# Fitting a helical minibinder to a Brevibacillus SCP2 domain

A largely helical protein surface that mixes greasy side chains with polar and charged ones poses a matching problem: a binder has to cover the nonpolar parts without stranding polar groups away from water. The target here was an SCP2 sterol-binding domain-containing protein from Brevibacillus, and the binder had 76 residues.

Target sequence: MSEVEIALSKFIANTNSKPCEIAGFNAVYHITLQGKEVGEYEVIFANDRASYQRGFTLDAGCIVELSEADLLKWLNGQLNPAASIITGKLKIQGDMLFSIKLQTLLHTFQI

Starting binder: SPSRREKLILALVFVFLQNIELYEMRARRRRLELREAGLAGEAGEAYAEEEDKKDERRMIRDIFRDIRSVLRAYRA

Predicted complex (target, then binder):
Amino acid sequence: MSEVEIALSKFIANTNSKPCEIAGFNAVYHITLQGKEVGEYEVIFANDRASYQRGFTLDAGCIVELSEADLLKWLNGQLNPAASIITGKLKIQGDMLFSIKLQTLLHTFQI
Amino acid sequence: SPSRREKLILALVFVFLQNIELYEMRARRRRLELREAGLAGEAGEAYAEEEDKKDERRMIRDIFRDIRSVLRAYRA
């Protein structure tokens, strides 16, 4: 497993350990990695559970584009999303509320 | 692709919405924990409301801190 996949798996496991935080939340995120290693990840919140997979199979409500290094920082609580939007390191398209929910979950599980 | 000004607006909206959502999550989590401990009720709600006031002050400080960070990145 890649370093990104390890970090995503940890985030998914942490989120599923406290399903009350995602109760009733249904969303699909597309994450596109930039740089030398291109990746496509789909993060799915449905049926009070979170999961991820490689590739895009569903329509997304939120599309996120950043480098692999910045995604690792974000998953590890080391990225400032608002500052990254300003500098162009983080591109977000679609429903802003989905972006806020993702950041809130990341913030909650970075103990 | 968004303009420099559009990025600033998006970042500021993100700051406000993120900090408000964190405040609301803390309030909801506090009440859930009281209920699970069997401490919900009038006294538990009064306690939770006092703790909400502390969290509100924290939220305000965090918003100003985050706004300064956004403006610094915007000017750089």

All structures and effects below were predicted by computation and assessed at the interface, not measured. Each variant was built on, and compared with, the best design so far, called the template.

## 1. K7W + A11L

On the binder's first helix, Lys7 touched target Ile86, and Ala11 touched Ala82 and Ile86. Per the model, binding moved downward. The variant could not be placed reliably, so excess bulk near Ile86 was only a guess at the cause.

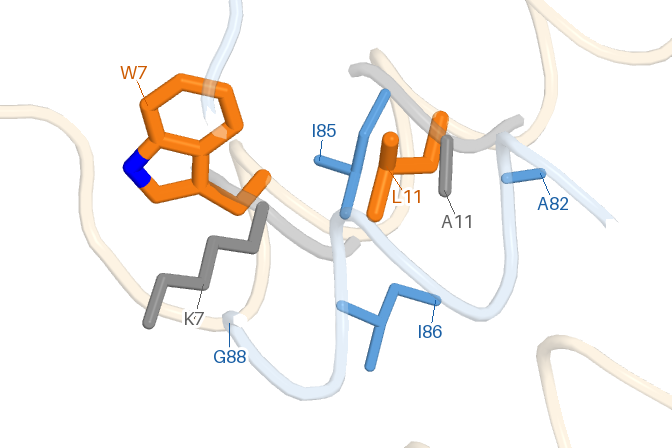
K7W and A11L near target Ala82 and Ile86, with old side chains gray, new ones orange and target residues blue. These views use one predicted model apiece and draw its polar contacts as dashes; the discussion ignores those that don't recur across predictions.

## 2. L10F + M25F

Binder Leu10 lay against target Ile85 and Met96, and Met25 against Thr104. The predicted effect was strongly favorable, and this became the template. Phe10 kept both partners, while Phe25 spanned target Glu21, Thr104 and Thr108. Binder Val13 and Leu17 also reached Met96, although Ser69 lost its hydrogen bond to target Asn80. The broad rings probably covered more surface, but their contributions could not be separated.

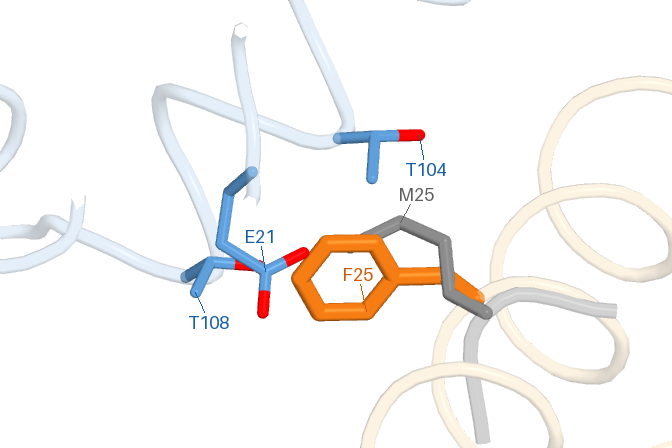
M25F beside target Glu21, Thr104 and Thr108.

## 3. F14E + L17M

Binder Phe14 sat among target Pro81, Met96, Ser99, Ile100 and Gln103, with Leu17 against Met96 and Ile100. With these replacements, association was expected to weaken sharply. No dependable complex emerged. A carboxylate in such greasy surroundings was the likelier culprit, since burying charge is costly.

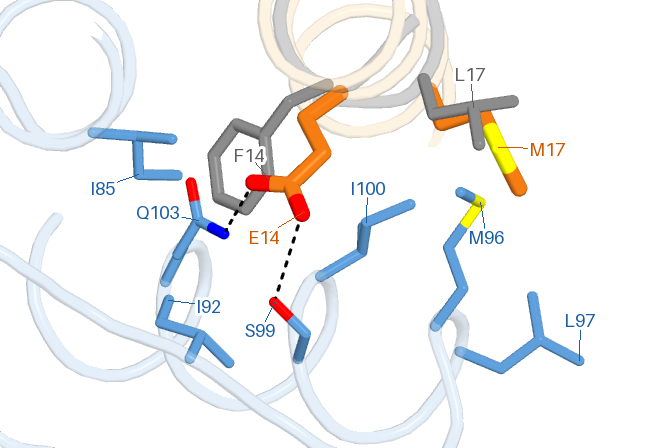
F14E and L17M near target Met96, Ile100 and Gln103.

## 4. F14P + L17E + E21K

This variant changed the same two residues plus binder Glu21, which touched target Ile100 and Thr104. Modelled binding fell far below the template's, and the placement was uncertain. Proline could have disrupted the helix, Glu17 brought charge to a nonpolar patch, and Lys21 might have repelled target Lys101.

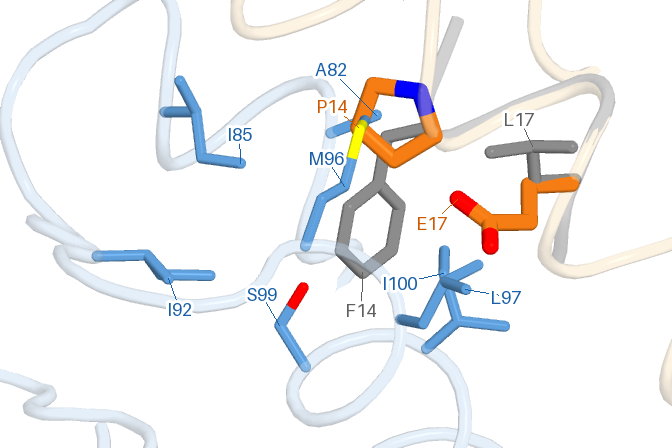
F14P and L17E, laid onto the earlier design's pose, near target Met96, Ser99 and Ile100.

## 5. V15I + F25Y + A73M

Binder Val15 grazed target Ala82, and Phe25 covered Glu21, Thr104 and Thr108. On the second helix, Ala73 touched target Ala83 and Ile86. The computed verdict was strongly unfavorable. Ile15 settled against Ala82 and Met73 added Thr87, but Tyr25 hydrogen-bonded to target Glu21 and left both threonines. Binder Lys7 gained Ile86, while Ala11 lost it and Leu32 lost target Cys20. The added bulk may have shifted the binder, costing more than the new contacts repaid.

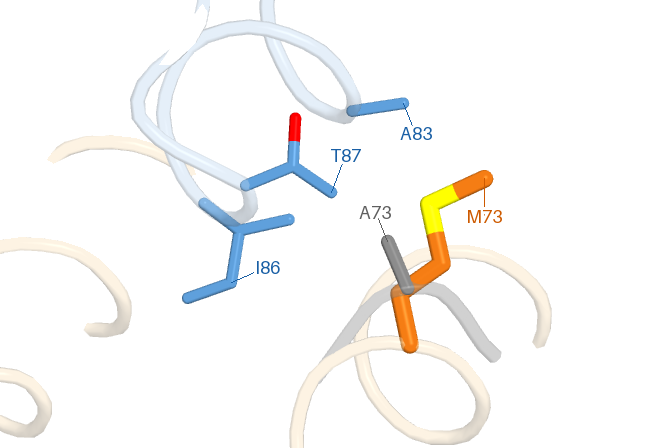
A73M beside target Ala83, Ile86 and Thr87.

## 6. Q18M

Binder Gln18 rested against target Gln103. After the replacement, binding was expected to stay about the same, and the template was retained. Met18 made the same contact, suggesting that the amide was dispensable.

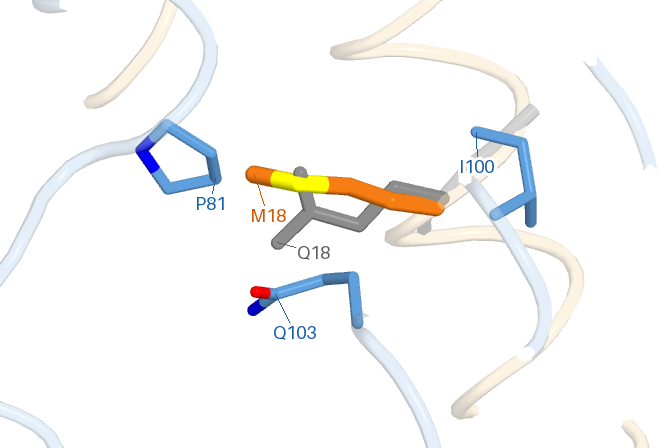
Q18M near target Pro81, Ile100 and Gln103.

## 7. L17A + Y74I

Binder Leu17 bridged target Met96 and Ile100, while Tyr74, on the second helix, leaned on Ile86. Predicted binding went down. Ala17 kept only Ile100, and Ile74 merely brushed Ile86. Both smaller residues probably left nonpolar surface uncovered.

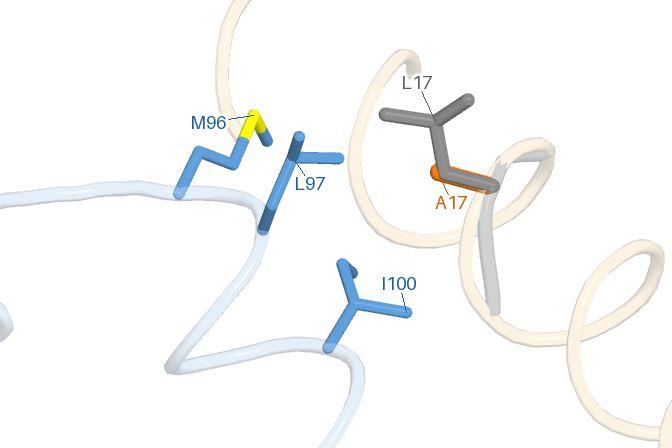
L17A near target Met96, Leu97 and Ile100.

## 8. L17V + R29K

Leu17 was shortened again, alongside binder Arg29, which formed a salt bridge with target Glu21 but also lay near target Lys18. The model's call was heavily unfavorable. Val17 missed Met96, and Lys29 found no lasting partner. Binder Arg28 took over the salt bridge and Ser69 regained Asn80, but Phe14 traded Met96 for Ile85, binder Glu21 left Ile100, and Phe25 left Thr104. Packing seemed to have loosened along the first helix.

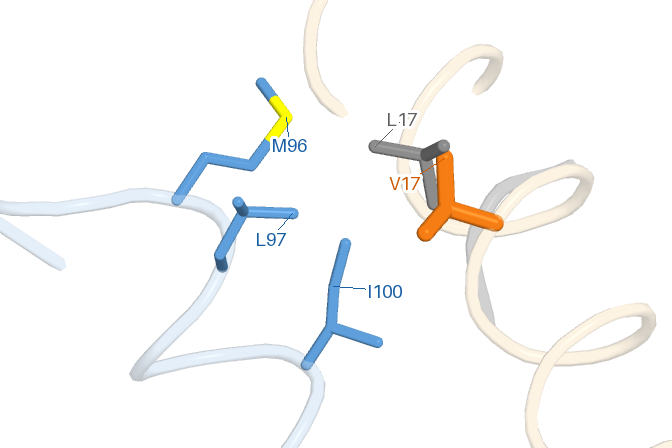
L17V near target Met96, Leu97 and Ile100.

## 9. F14R + L22E

Binder Phe14 occupied its cluster around target Met96 and Ile100, and Leu22 touched His107. The interaction was predicted to weaken greatly. Arg14 hydrogen-bonded to Ser99, including its backbone, but abandoned the ring's other partners. Glu22 moved to Thr104, and binder Val13 lost Met96. The polar bonds, including a restored one from binder Ser69 to Asn80, apparently could not replace the nonpolar packing.

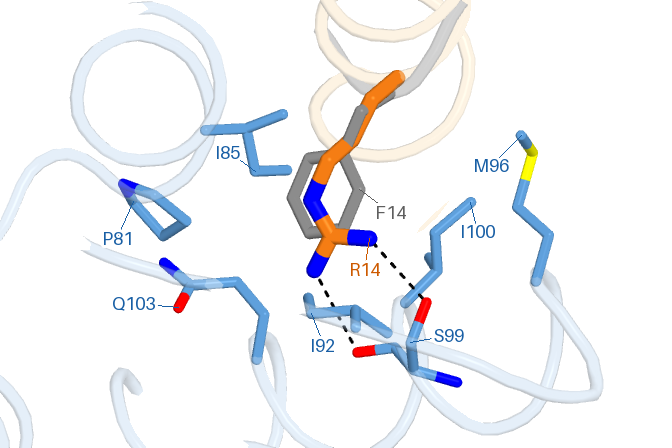
F14R among target Pro81, Met96, Ser99 and Ile100.

## 10. L8V + L32I

Toward opposite ends of the first helix, binder Leu8 touched target Ile86 and Leu32 touched Cys20. Relative to the template, computed binding declined. Val8 held its contact, but Ile32 no longer engaged the target. That loss may have mattered, as may the poorer helix-forming tendency of both beta-branched residues.

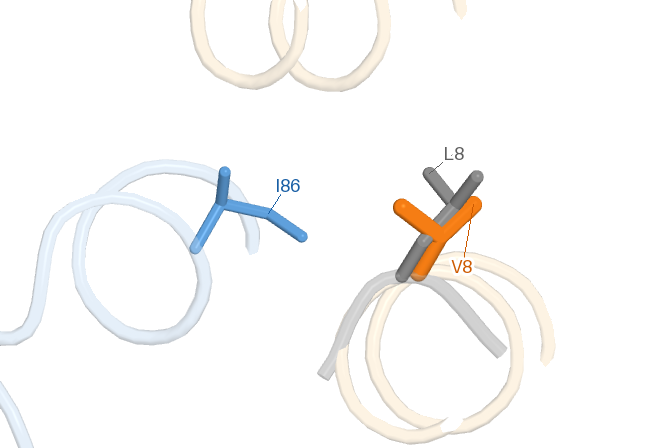
L8V beside target Ile86.

## 11. A11Y + E21T

Binder Ala11 nestled against target Ala82 and Ile86, and binder Glu21 against Ile100 and Thr104. The pair was judged very unfavorable for predicted binding, and no trustworthy arrangement was found. As with leucine earlier, position 11 may have lacked room, although neither replacement there was tested alone.

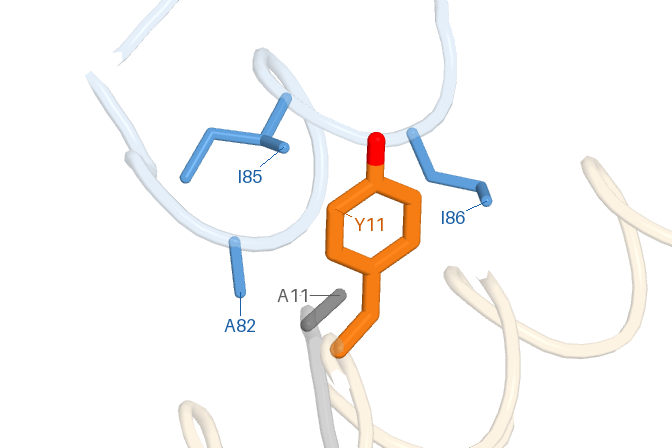
A11Y near target Ala82, Ile85 and Ile86.

## 12. L17Y + E21K + D66E

Binder Leu17 and Glu21 shared target Ile100 and touched Met96 and Thr104 respectively, while Asp66, on the second helix, skimmed Asn80. A steep loss of binding was predicted. With no credible bound structure, crowding by Tyr17 and repulsion between Lys21 and target Lys101 remained conjectures.

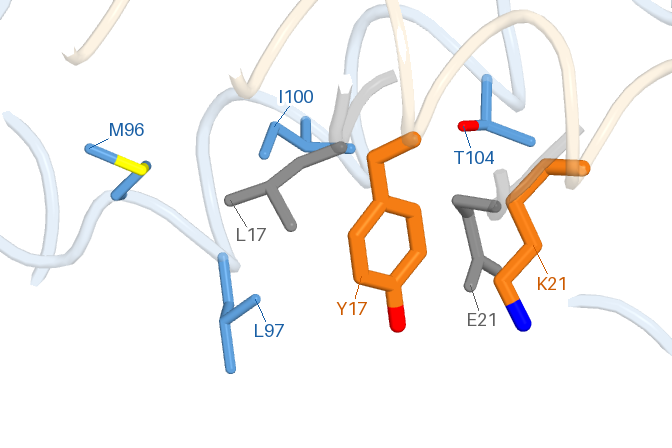
L17Y and E21K near target Met96, Ile100 and Thr104.

## 13. N19Y + L32H + S69V

Binder Asn19 had no persistent target partner, Leu32 touched Cys20, and Ser69 lay just within reach of Asn80 and Ala83. Per the model, binding rose, and all three replacements entered the template. Tyr19 stayed unengaged, His32 kept Cys20, Val69 remained marginal, and binder Ala73 lost Ala83. These contacts did not explain the gain.

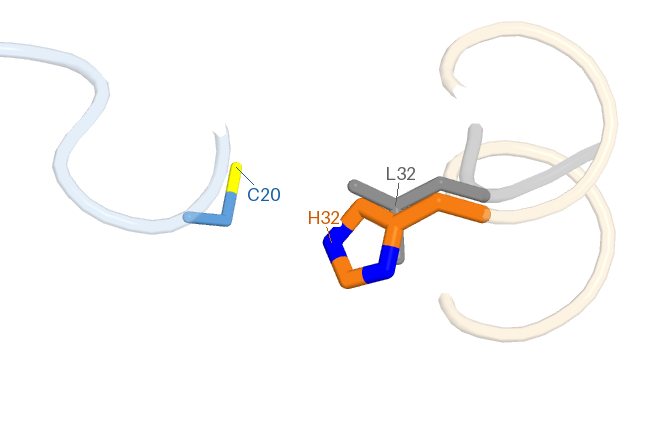
L32H beside target Cys20.

## 14. V13R

Binder Val13 lay against target Met96. The computed effect on binding was unfavorable. Arg13 still touched Met96, but the distant contact between binder His32 and target Cys20 disappeared. A long, charged side chain probably suited this greasy spot less well than compact valine.

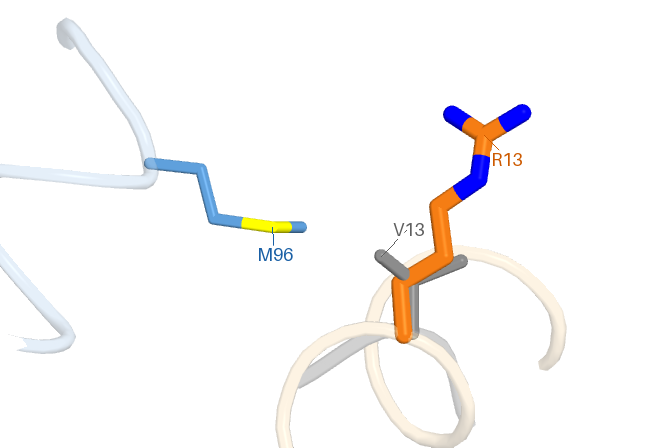
V13R beside target Met96.

## 15. E21D

Binder Glu21 touched target Ile100 and Thr104 without a salt bridge or hydrogen bond. With aspartate, binding was expected to strengthen, and the replacement was carried forward. Asp21 kept Ile100, formed a salt bridge with Lys101 and hydrogen-bonded to Thr104. Removing one methylene apparently placed the same charge where both polar partners could use it.

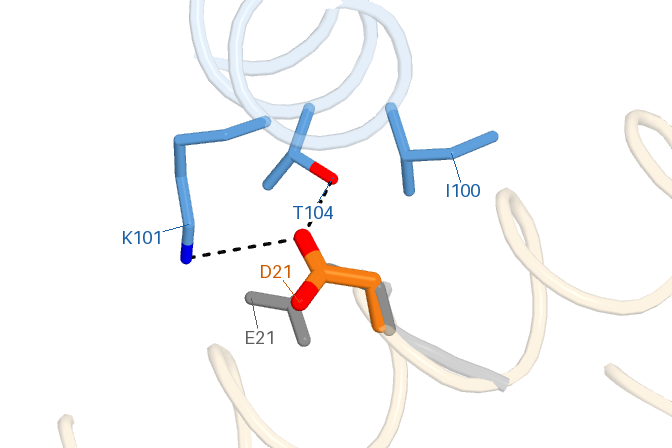
E21D among target Ile100, Lys101 and Thr104.

## 16. R26F

Binder Arg26 made only glancing contact with target His107. Modelled binding moved neither up nor down appreciably, so the template stood. Phe26 just grazed Thr108, and an unfavorable approach of binder Glu33 to target Glu21 disappeared. The position was probably too peripheral for a ring to help.

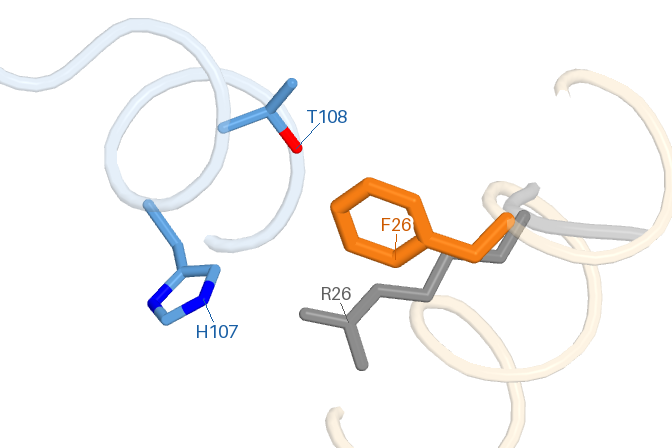
R26F near target His107 and Thr108.

## The resulting design

The best design was variant 15, carrying L10F + N19Y + E21D + M25F + L32H + S69V. Its interface was confidently modelled, and its predicted binding was far better than the starting binder's.

Final sequence: SPSRREKLIFALVFVFLQYIDLYEFRARRRRHELREAGLAGEAGEAYAEEEDKKDERRMIRDIFRDIRVVLRAYRA

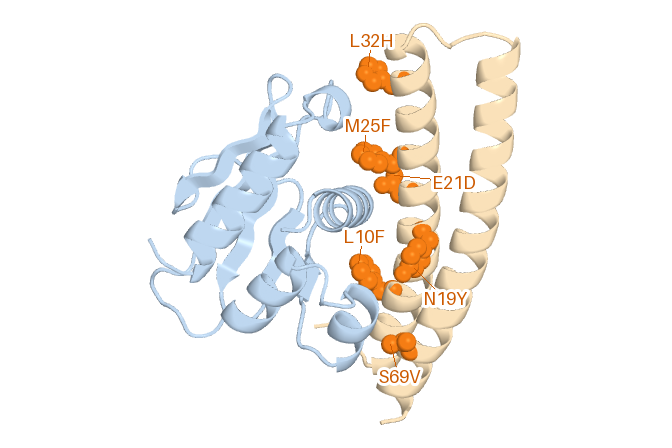
The final complex, with the target pale blue, the binder pale orange and side chains that differ from the start as orange spheres.

## What this target wants

The predictions favored a continuous nonpolar face on the binder's first helix, with Phe10, Val13, Phe14 and Leu17 gathered around target Ile85, Met96 and Ile100. Small Ala11, flanked by Leu8 and the second helix's Val70 and Tyr74, covered the Ala82 and Ile86 patch. Farther along, the model preferred a short acid at binder position 21 for target Lys101 and Thr104, and designs with Phe25 across Thr104, Leu105 and Thr108. Binder Leu22 and His32 extended the interface to His107 and Cys20, while positions 18 and 26 each tolerated a nonpolar replacement.

The predictions argued against charge at binder position 13. They also disfavored variants with bulk at 11, charge or proline at 14, anything tried in place of Leu17, or lysine at 21, though these were always combined with other replacements. New hydrogen bonds appeared worthwhile where the surrounding nonpolar contacts survived.